# Side-chain changes in a minibinder against a chemoreceptor zinc-binding domain

The starting design is a 77-residue minibinder that lays two helices against a mostly helical target, a chemoreceptor zinc-binding domain-containing protein from Rhodospirillales. No binder described here has been made or tested, so every structure and outcome is computed.

Target sequence: MDVGRPLLAHAAWLAHLREALYGQGPLTAGMAIADTECELGQWLQRRETAYGHLRAFKELTQIHTRFHRRAAYCLQLVADGRRGEAIAEAEERGELRRLSRLLVSTFHTLQLEAVADPDQRRAFRSLADVGER

Starting binder sequence: SEEESEEFDEILDSMVKEYVEYARVHLKKAKKFKQKSLLQAIRGYAEQLIRELEAMGKSFLDPYLEELREILEEIDQ

Co-folded model of the target and the binder:
């Protein structure tokens, strides 16, 4: 399984988003809402058959959609003249960065669930919890 | 360019740091419970991530590369 590429794709996408929040580059709210169009979204579609039954895959898909919806909301804030609020979302302690960290932890858990039995999967559950890290 | 920007570097640093921290926790669990298949999974993704990060050639990643290599050594113990 290619474990590095989806992580790097998300980092690049978030960097594009932050540039757009500062008025740089072409990313718009309408583009950001389309979560299946980014590289990680395409990866999720390709892996649905193999991993769609796993708890971490379902959570990753939900978190990824939520991340893109939040990103689109931030770009709408900029369009509405509320840039400072949008930028705060993308700062280290902001909600957008929290969702991004949750993507990373959930992606990590997925890679282990793909080879684990049910007892082993239960052992990893606390590492996927939001806000405990 | 996003792959050479300060924004990308900050985000990448944060994400790789989180990833390595989770790998350490999972390694401890896999060793404690003697879960050989999970140890091999951790080895696989650590090796792949090392290759990706080395290809980027960014010096701020060196501490994470060192930690990932230590994880590989611990799996062999």
């Amino acid at each position: 399984m290619d474990v590095g590429r989806p992580l790097l794709a998300h980092a690049a996408w978030l960097a594009h988003l932050r540039e757009a929040l500062y008025g740089q580059g072409p990313l718009t709210a309408g583009m950001a809402i389309a979560d299946t169009e980014c590289e990680l979204g395409q990866w999720l579609q390709r892996r649905e058959t193999a991993y769609g039954h796993l708890r971490a895959f379902k959570e990753l898909t939900q978190i990824h959609t939520r991340f893109h919806r939040r990103a689109a909301y931030c770009l709408q804030l900029v369009a509405d003249g509320r840039r400072g609020e949008a930028i705060a979302e993308a700062e280290e302690r902001g909600e957008l960065r929290r969702l991004s960290r949750l993507l990373v932890s959930t992606f990590h858990t997925l890679q282990l669930e793909a080879v684990a039995d049910p007892d082993q999967r239960r052992a990893f559950r606390s590492l996927a919890d939001v806000g405990e890290r | 360019s996003e792959e050479e920007s300060e924004e990308f570097d900050e985000i990448l640093d944060s994400m790789v740091k989180e990833y390595v921290e989770y790998a350490r926790v999972h390694l401890k669990k896999a060793k404690k419970f003697k879960q050989k298949s999970l140890l091999q999974a951790i080895r696989g993704y650590a090796e792949q991530l090392i290759r990706e990060l080395e290809a980027m050639g960014k010096s701020f990643l060196d501490p994470y590369l060192e930690e990932l290599r230590e994880i590989l050594e611990e799996i062999d113990q």

On binder helix 1, Glu7 and Glu10 pair with target Arg18, and Glu10 also reaches target Arg97. Binder Phe8, Ile11 and Met15 cover a largely nonpolar patch around target Ala11, while binder Tyr19, Tyr22, Ala23 and His26 gather around target His108. Helix 2 runs from target Phe124 and Val115 to the target's N-terminus. Each candidate is built from, and compared with, the best design so far, called the baseline.

## 1. Glu7Leu + Ile11Glu + Glu18Leu

When Glu7Leu + Ile11Glu + Glu18Leu is introduced, predicted binding improves. Binder Leu7 gives up the salt bridge to target Arg18 but extends its packing to target Glu19 and Tyr22. Binder Glu11 keeps isoleucine's contacts with target Ala11 and Leu14 and pairs with both Arg18 and Arg97, the latter released by binder Glu10. Binder Leu18 adds target Val104 to its contact with Arg101.

The acid may be better placed at position 11, although no change can be credited alone. All three enter the baseline.

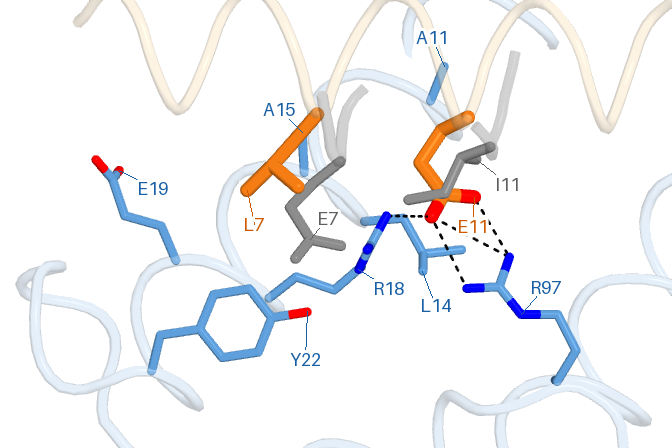
Binder Ile11Glu and Glu7Leu near target Arg18, Tyr22 and Arg97, with old side chains gray, new ones orange and target residues blue. Each close-up shows one of several predicted models, with close polar atoms joined by dashes; the text counts only contacts that most of the models share.

## 2. Met56Ile

The calculation places Met56Ile level with the baseline. Either side chain on helix 2 rests against target Leu8, suggesting that this contact accepts more than one nonpolar shape. Methionine stays.

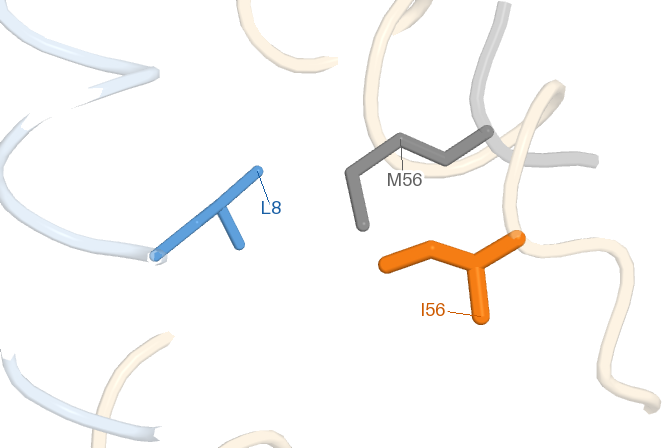
Binder Met56Ile beside target Leu8.

## 3. Phe33Met + Ala41Tyr + Leu49Glu

Under Phe33Met + Ala41Tyr + Leu49Glu, the interface is predicted to become much weaker. Binder Met33 preserves the contact with target Leu127. On helix 2, however, Tyr41 finds no steady partner where alanine grazed target Leu112 and Val115, and Glu49 loses leucine's packing on target Val3.

The binder shifts, and its Leu38 and Gln48 also lose contacts. Added bulk at position 41 or charge beside a valine could be responsible. The set is discarded.

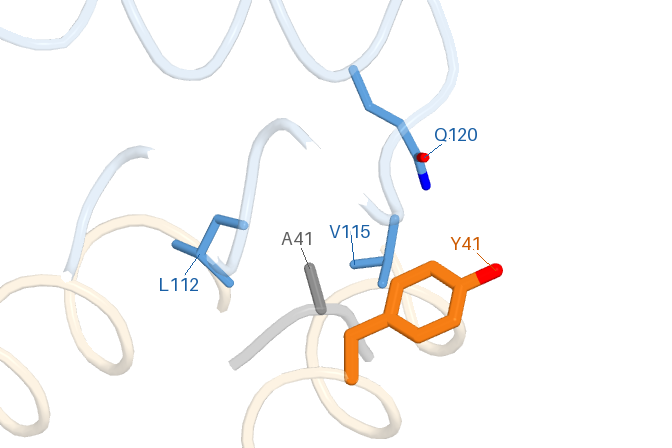
Binder Ala41Tyr with target Leu112, Val115 and Gln120.

## 4. Glu11Val

With Glu11Val in the baseline, predicted binding is greatly weakened, and the binder can no longer be placed reliably. Valine cannot reproduce the salt bridges to target Arg18 and Arg97. The starting design manages with isoleucine here, but it has an acid at position 7, so the baseline may depend more heavily on Glu11, which is retained.

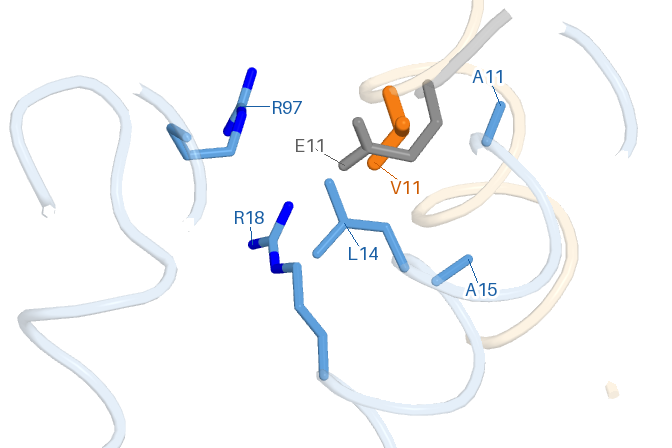
Binder Glu11Val with target Ala11, Leu14, Arg18 and Arg97.

## 5. Glu4Lys + Leu18Ile

Modelling puts Glu4Lys + Leu18Ile far below the baseline. The binder adopts a different pose, in which its Ile18 meets target Leu7, His108 and Leu127 instead of Arg101 and Val104. Binder Lys4 touches target Tyr22, whereas glutamate had no steady partner. These contacts describe the new arrangement without revealing which change causes it, and neither is kept.

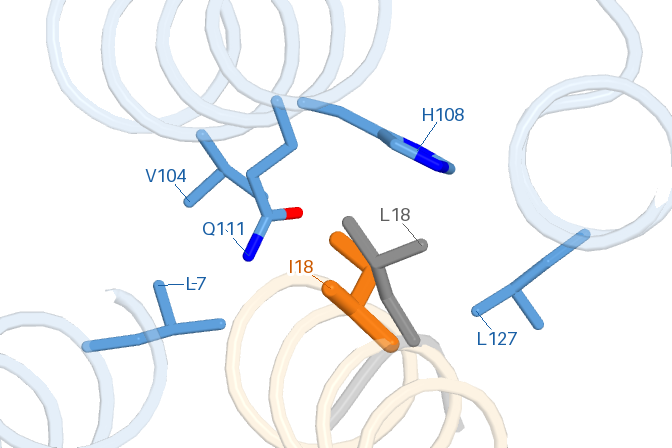
Binder Leu18Ile with target Leu7, His108 and Leu127, the old binder being laid onto the new pose.

## 6. Tyr22Trp

Under Tyr22Trp, the computed interface becomes much weaker. Binder Tyr22 lies against target Ser105 and His108, but tryptophan ends up at target Asp2 in a different pose. The larger ring system probably does not fit the original site, and the change is dropped.

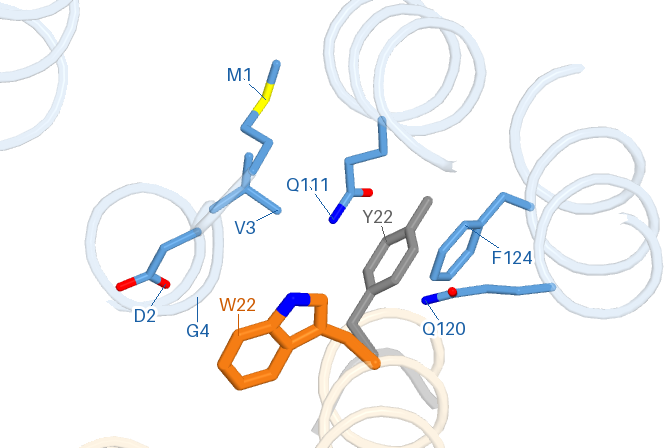
Binder Tyr22Trp with target Met1, Asp2 and Val3, the old binder being laid onto the new pose.

## 7. Glu4Leu

When Glu4Leu is introduced, binding is predicted to improve. Glutamate at this early position of helix 1 makes no lasting contact, while leucine settles against target Ala15, His16 and Glu19. Binder Tyr19 also picks up target Val3. The gain plausibly comes from covering more surface and removing an acid near target Glu19. Leu4 joins the baseline.

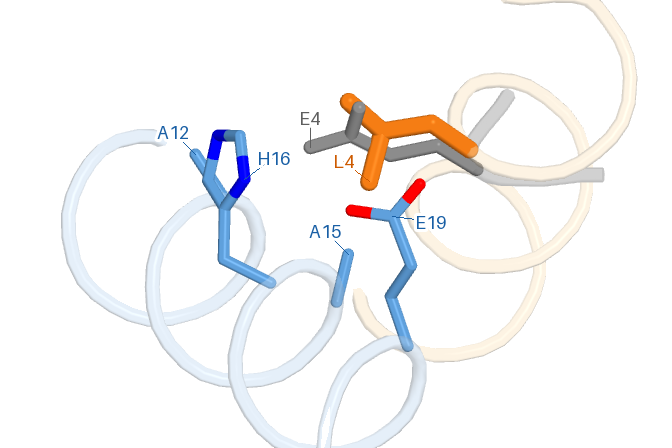
Binder Glu4Leu with target Ala15, His16 and Glu19.

## 8. Tyr22Leu + Ile42Leu

The calculation ranks Tyr22Leu + Ile42Leu above the baseline. Binder Leu22 keeps tyrosine's partners, target Ser105 and His108, with less bulk. On helix 2, Leu42 packs against target Leu112, which isoleucine only brushes.

Nearby, binder His26 gains a hydrogen bond to target His108, and binder Tyr45 leaves target His108 and Leu112 while bonding to the backbone of Gln111. The two changes may together seat the helices better, and both are carried forward.

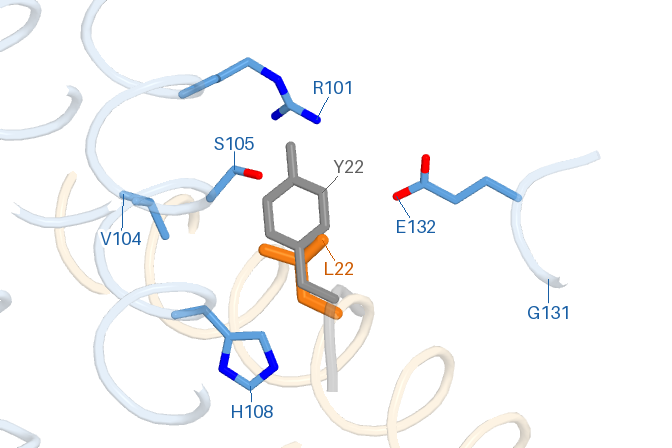
Binder Tyr22Leu with target Val104, Ser105 and His108.

## 9. Ala23Thr

Under Ala23Thr, the interface is expected to become stronger. Binder Ala23 makes only glancing contact with target His108, whereas threonine hydrogen-bonds to it through both backbone and side chain. Binder His26 gives up its own bond to that histidine. A small hydroxyl-bearing residue appears to be a good partner for the polar ring, and Thr23 enters the baseline.

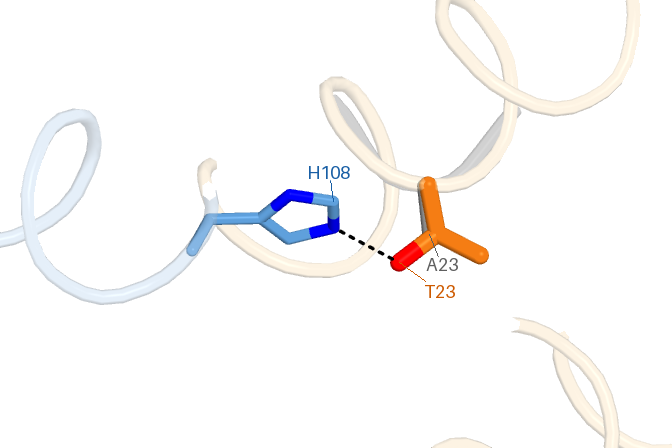
Binder Ala23Thr beside target His108.

## 10. Glu52Phe

Introducing Glu52Phe weakens predicted binding. Binder Glu52, on helix 2, touches target Val3 and hydrogen-bonds to the backbone of Gly4. Phenylalanine lies on target Gly4 and Leu8 but cannot form that bond, and the new packing apparently does not make up for the lost polar contact. Glutamate stays.

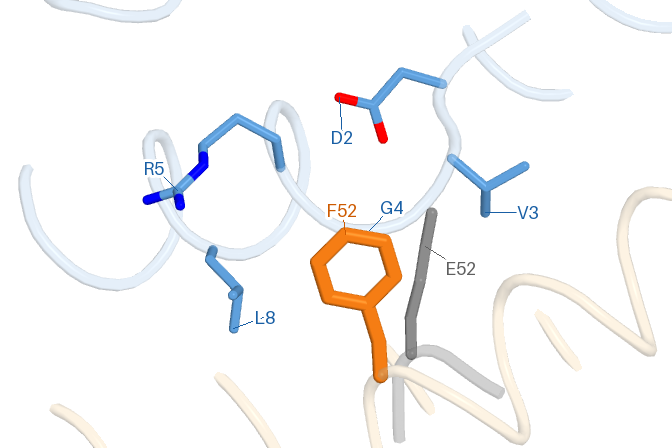
Binder Glu52Phe with target Val3, Gly4 and Leu8.

## 11. Leu7Trp + Leu22Ser

Modelling places Leu7Trp + Leu22Ser below the baseline. Binder Trp7 reaches only the target residues that leucine already covers. Binder Ser22 hydrogen-bonds to target His108 but loses Ser105, while binder Thr23 loses its bonds to the histidine and binder Tyr19 leaves target Phe107. Serine may displace a better partner for His108, though tryptophan's bulk could also contribute. Neither is kept.

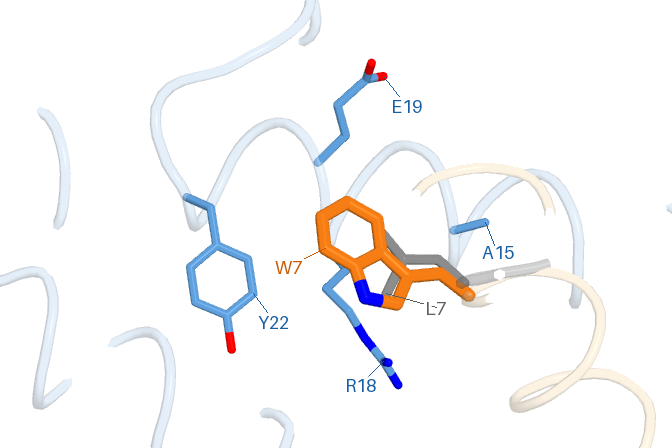
Binder Leu7Trp with target Ala15, Arg18, Glu19 and Tyr22.

## 12. Leu22Thr

Under Leu22Thr, the modelled interface is neither stronger nor weaker. Threonine keeps the contact with target His108 and loses Ser105, while binder His26 regains its hydrogen bond to His108. The contact with Ser105 thus seems dispensable, or is offset by that bond. Leucine remains.

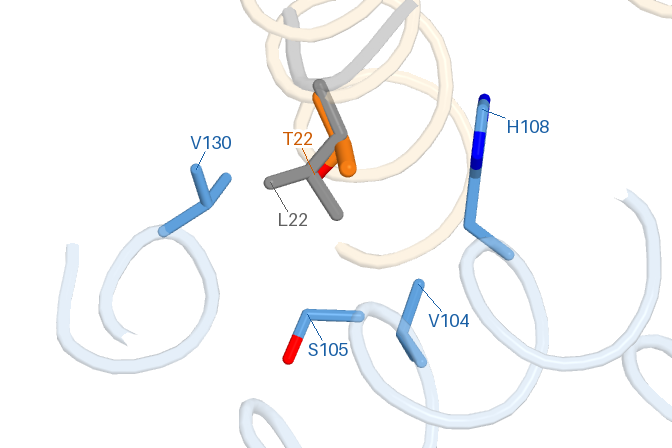
Binder Leu22Thr with target Ser105 and His108.

## 13. Met15Asn + Phe33Tyr + Ala41Gln

When Met15Asn + Phe33Tyr + Ala41Gln is introduced, predicted binding weakens. Binder Asn15 bonds to the backbone of target Leu7 and still touches Val104, but lacks methionine's contacts with His10 and Ala11. Binder Tyr33 loses target Leu127, and binder Leu38 loses target Phe124. Binder Gln41 keeps its packing on target Val115 and adds a bond to that residue's backbone.

The new hydrogen bonds seem a poor exchange for the lost packing. The set is discarded.

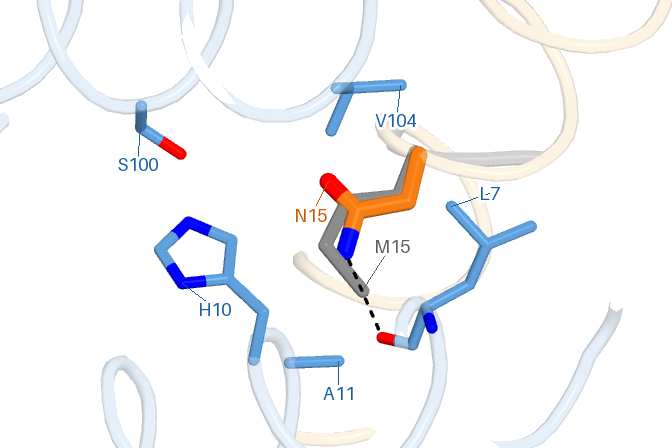
Binder Met15Asn with target Leu7, His10, Ala11 and Val104.

## 14. Leu22Thr + Ser37His + Tyr45Met

The calculation leaves Leu22Thr + Ser37His + Tyr45Met about even with the baseline. Binder Thr22 again touches only target His108, and binder His37 loses serine's faint contact with target Gln120. Binder Met45 trades tyrosine's contacts with target Val3, Val115 and the Gln111 backbone for His108 and Leu112, while still packing on Gln111.

Binder Thr23 also loses its backbone bond to target His108. Alternative packing at position 45 may balance these losses, and the baseline is unchanged.

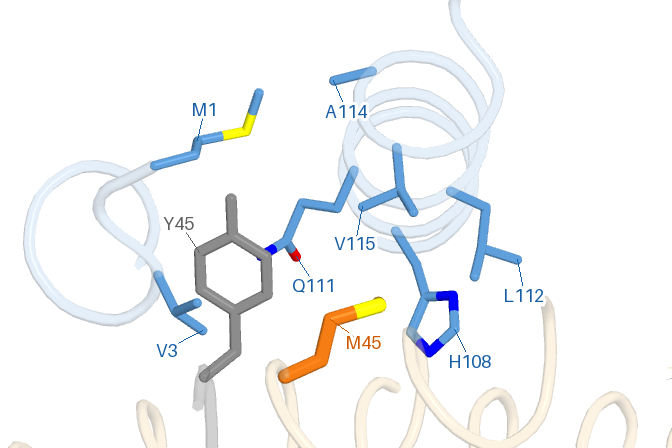
Binder Tyr45Met with target Val3, His108, Gln111, Leu112 and Val115.

## 15. His26Pro

Under His26Pro, the interface is predicted to become weaker. Binder His26 spans target His108, Leu112 and Phe124, of which proline keeps only Phe124. Proline also lacks the backbone NH that sustains helical hydrogen bonding, so it may distort helix 1, consistent with contacts being gained and lost along both helices. Histidine is retained.

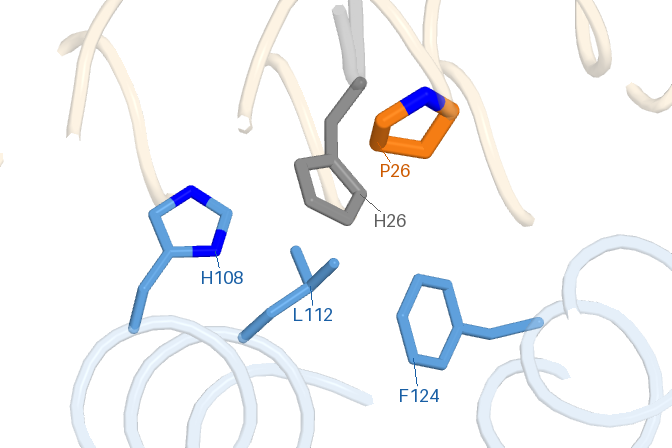
Binder His26Pro with target His108, Leu112 and Phe124.

## 16. Glu52Tyr

With Glu52Tyr introduced, predicted binding is essentially unchanged. Like phenylalanine, tyrosine replaces glutamate's contacts with packing on target Gly4 and Leu8, but it also hydrogen-bonds to target Asp2. Binder Gln48 gains bonds to the backbone of target Met1 and Val3. These polar contacts may explain why tyrosine is tolerated where phenylalanine is not. Glutamate stays.

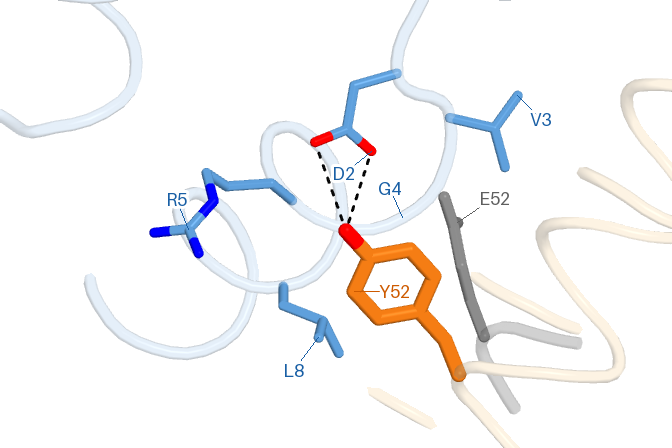
Binder Glu52Tyr with target Asp2, Gly4 and Leu8.

## 17. Leu4Val

Modelling puts Leu4Val level with the baseline. The shorter side chain still touches target Glu19 but no longer reaches Ala15 or His16. The earlier gain at binder position 4 may therefore owe more to replacing the acid with a nonpolar group than to leucine's reach. Leucine is kept.

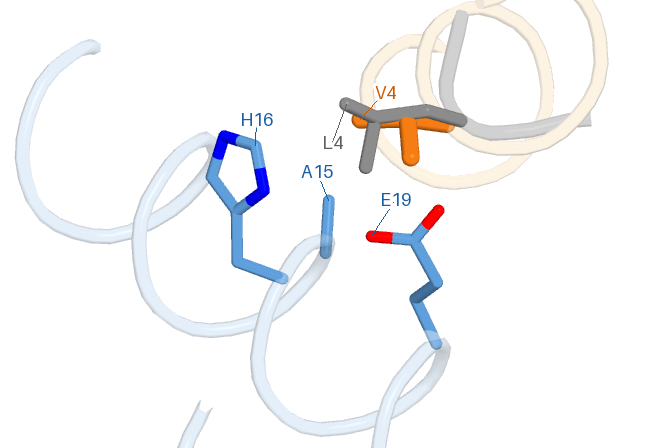
Binder Leu4Val with target Ala15, His16 and Glu19.

## 18. Phe8Trp + Glu11Arg

Under Phe8Trp + Glu11Arg, the computed interface becomes much weaker. Binder Arg11 forfeits both of glutamate's salt bridges and brings positive charge close to target Arg97. Binder Trp8 keeps target Leu8 and Ala12 but loses Ala11. Binder Glu10 also parts from target Arg18, and binder Leu7 from target Glu19 and Tyr22.

Charge reversal is the likelier cause, given the result with valine at position 11, although tryptophan is not examined alone. Both are dropped.

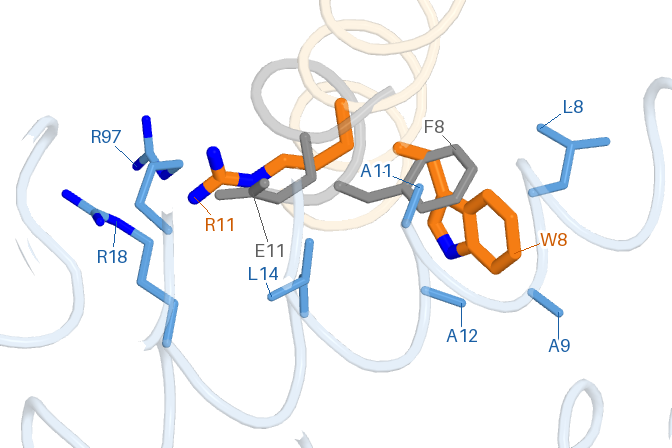
Binder Glu11Arg and Phe8Trp with target Leu8, Ala11, Arg18 and Arg97.

## 19. Tyr45Trp

When Tyr45Trp is introduced, binding is predicted to weaken. Tryptophan keeps tyrosine's packing on target Val3, Gln111 and Val115 and adds Leu112, but loses the bond to the Gln111 backbone. Since the candidate with Met45 also lacks that bond and holds level, the size or rigidity of tryptophan is the more plausible problem. Tyrosine stays.

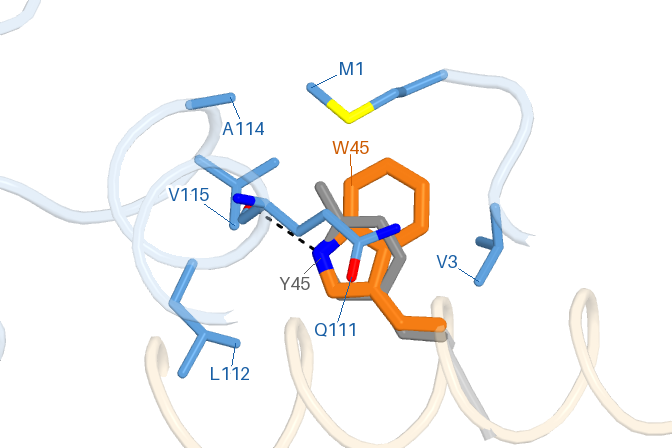
Binder Tyr45Trp with target Val3, Gln111, Leu112 and Val115.

## The resulting design and what the target favors

The best design is candidate 9, which carries Glu4Leu + Glu7Leu + Ile11Glu + Glu18Leu + Tyr22Leu + Ala23Thr + Ile42Leu. It is predicted to bind far better than the starting design, and its interface is modelled with confidence.

Final binder sequence: SEELSELFDEELDSMVKLYVELTRVHLKKAKKFKQKSLLQALRGYAEQLIRELEAMGKSFLDPYLEELREILEEIDQ

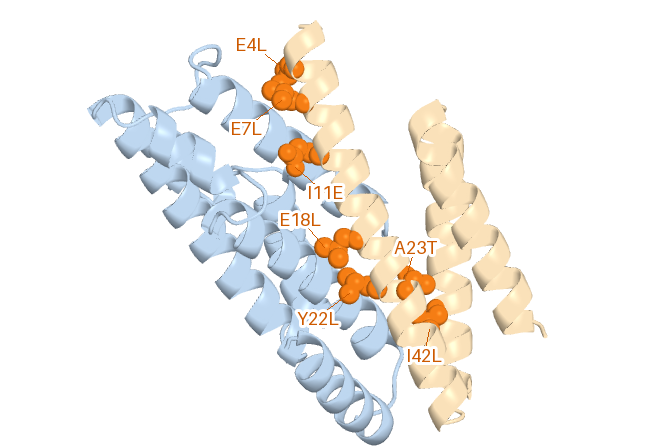
The final complex, with the target pale blue, the binder pale orange and side chains that differ from the start as orange spheres.

The predictions favor an interface carried mainly by helix 1, with glutamate at binder position 11 facing target Arg18 and Arg97. Around it they favor nonpolar side chains: leucine or valine at position 4 and, on the evidence of combined changes, leucine at 7 and 18 and methionine at 15. Near target His108, they favor leucine or threonine at binder position 22, threonine at 23 and histidine at 26. Binder Tyr19 packs in the same region but is never varied.

On helix 2, the preferred design has alanine at position 41 against target Val115, leucine at 42 against target Leu112, and tyrosine at 45, where methionine appears tolerable. Binder position 52 suits a residue able to hydrogen-bond to the target's N-terminal segment, such as glutamate or tyrosine.

The predictions disfavor removing or reversing the charge at binder position 11, tryptophan at 22 or 45, proline at 26 and phenylalanine at 52. Every candidate that introduces tryptophan falls below its baseline, suggesting that this surface is better served by moderately sized side chains and well-placed polar groups than by added bulk.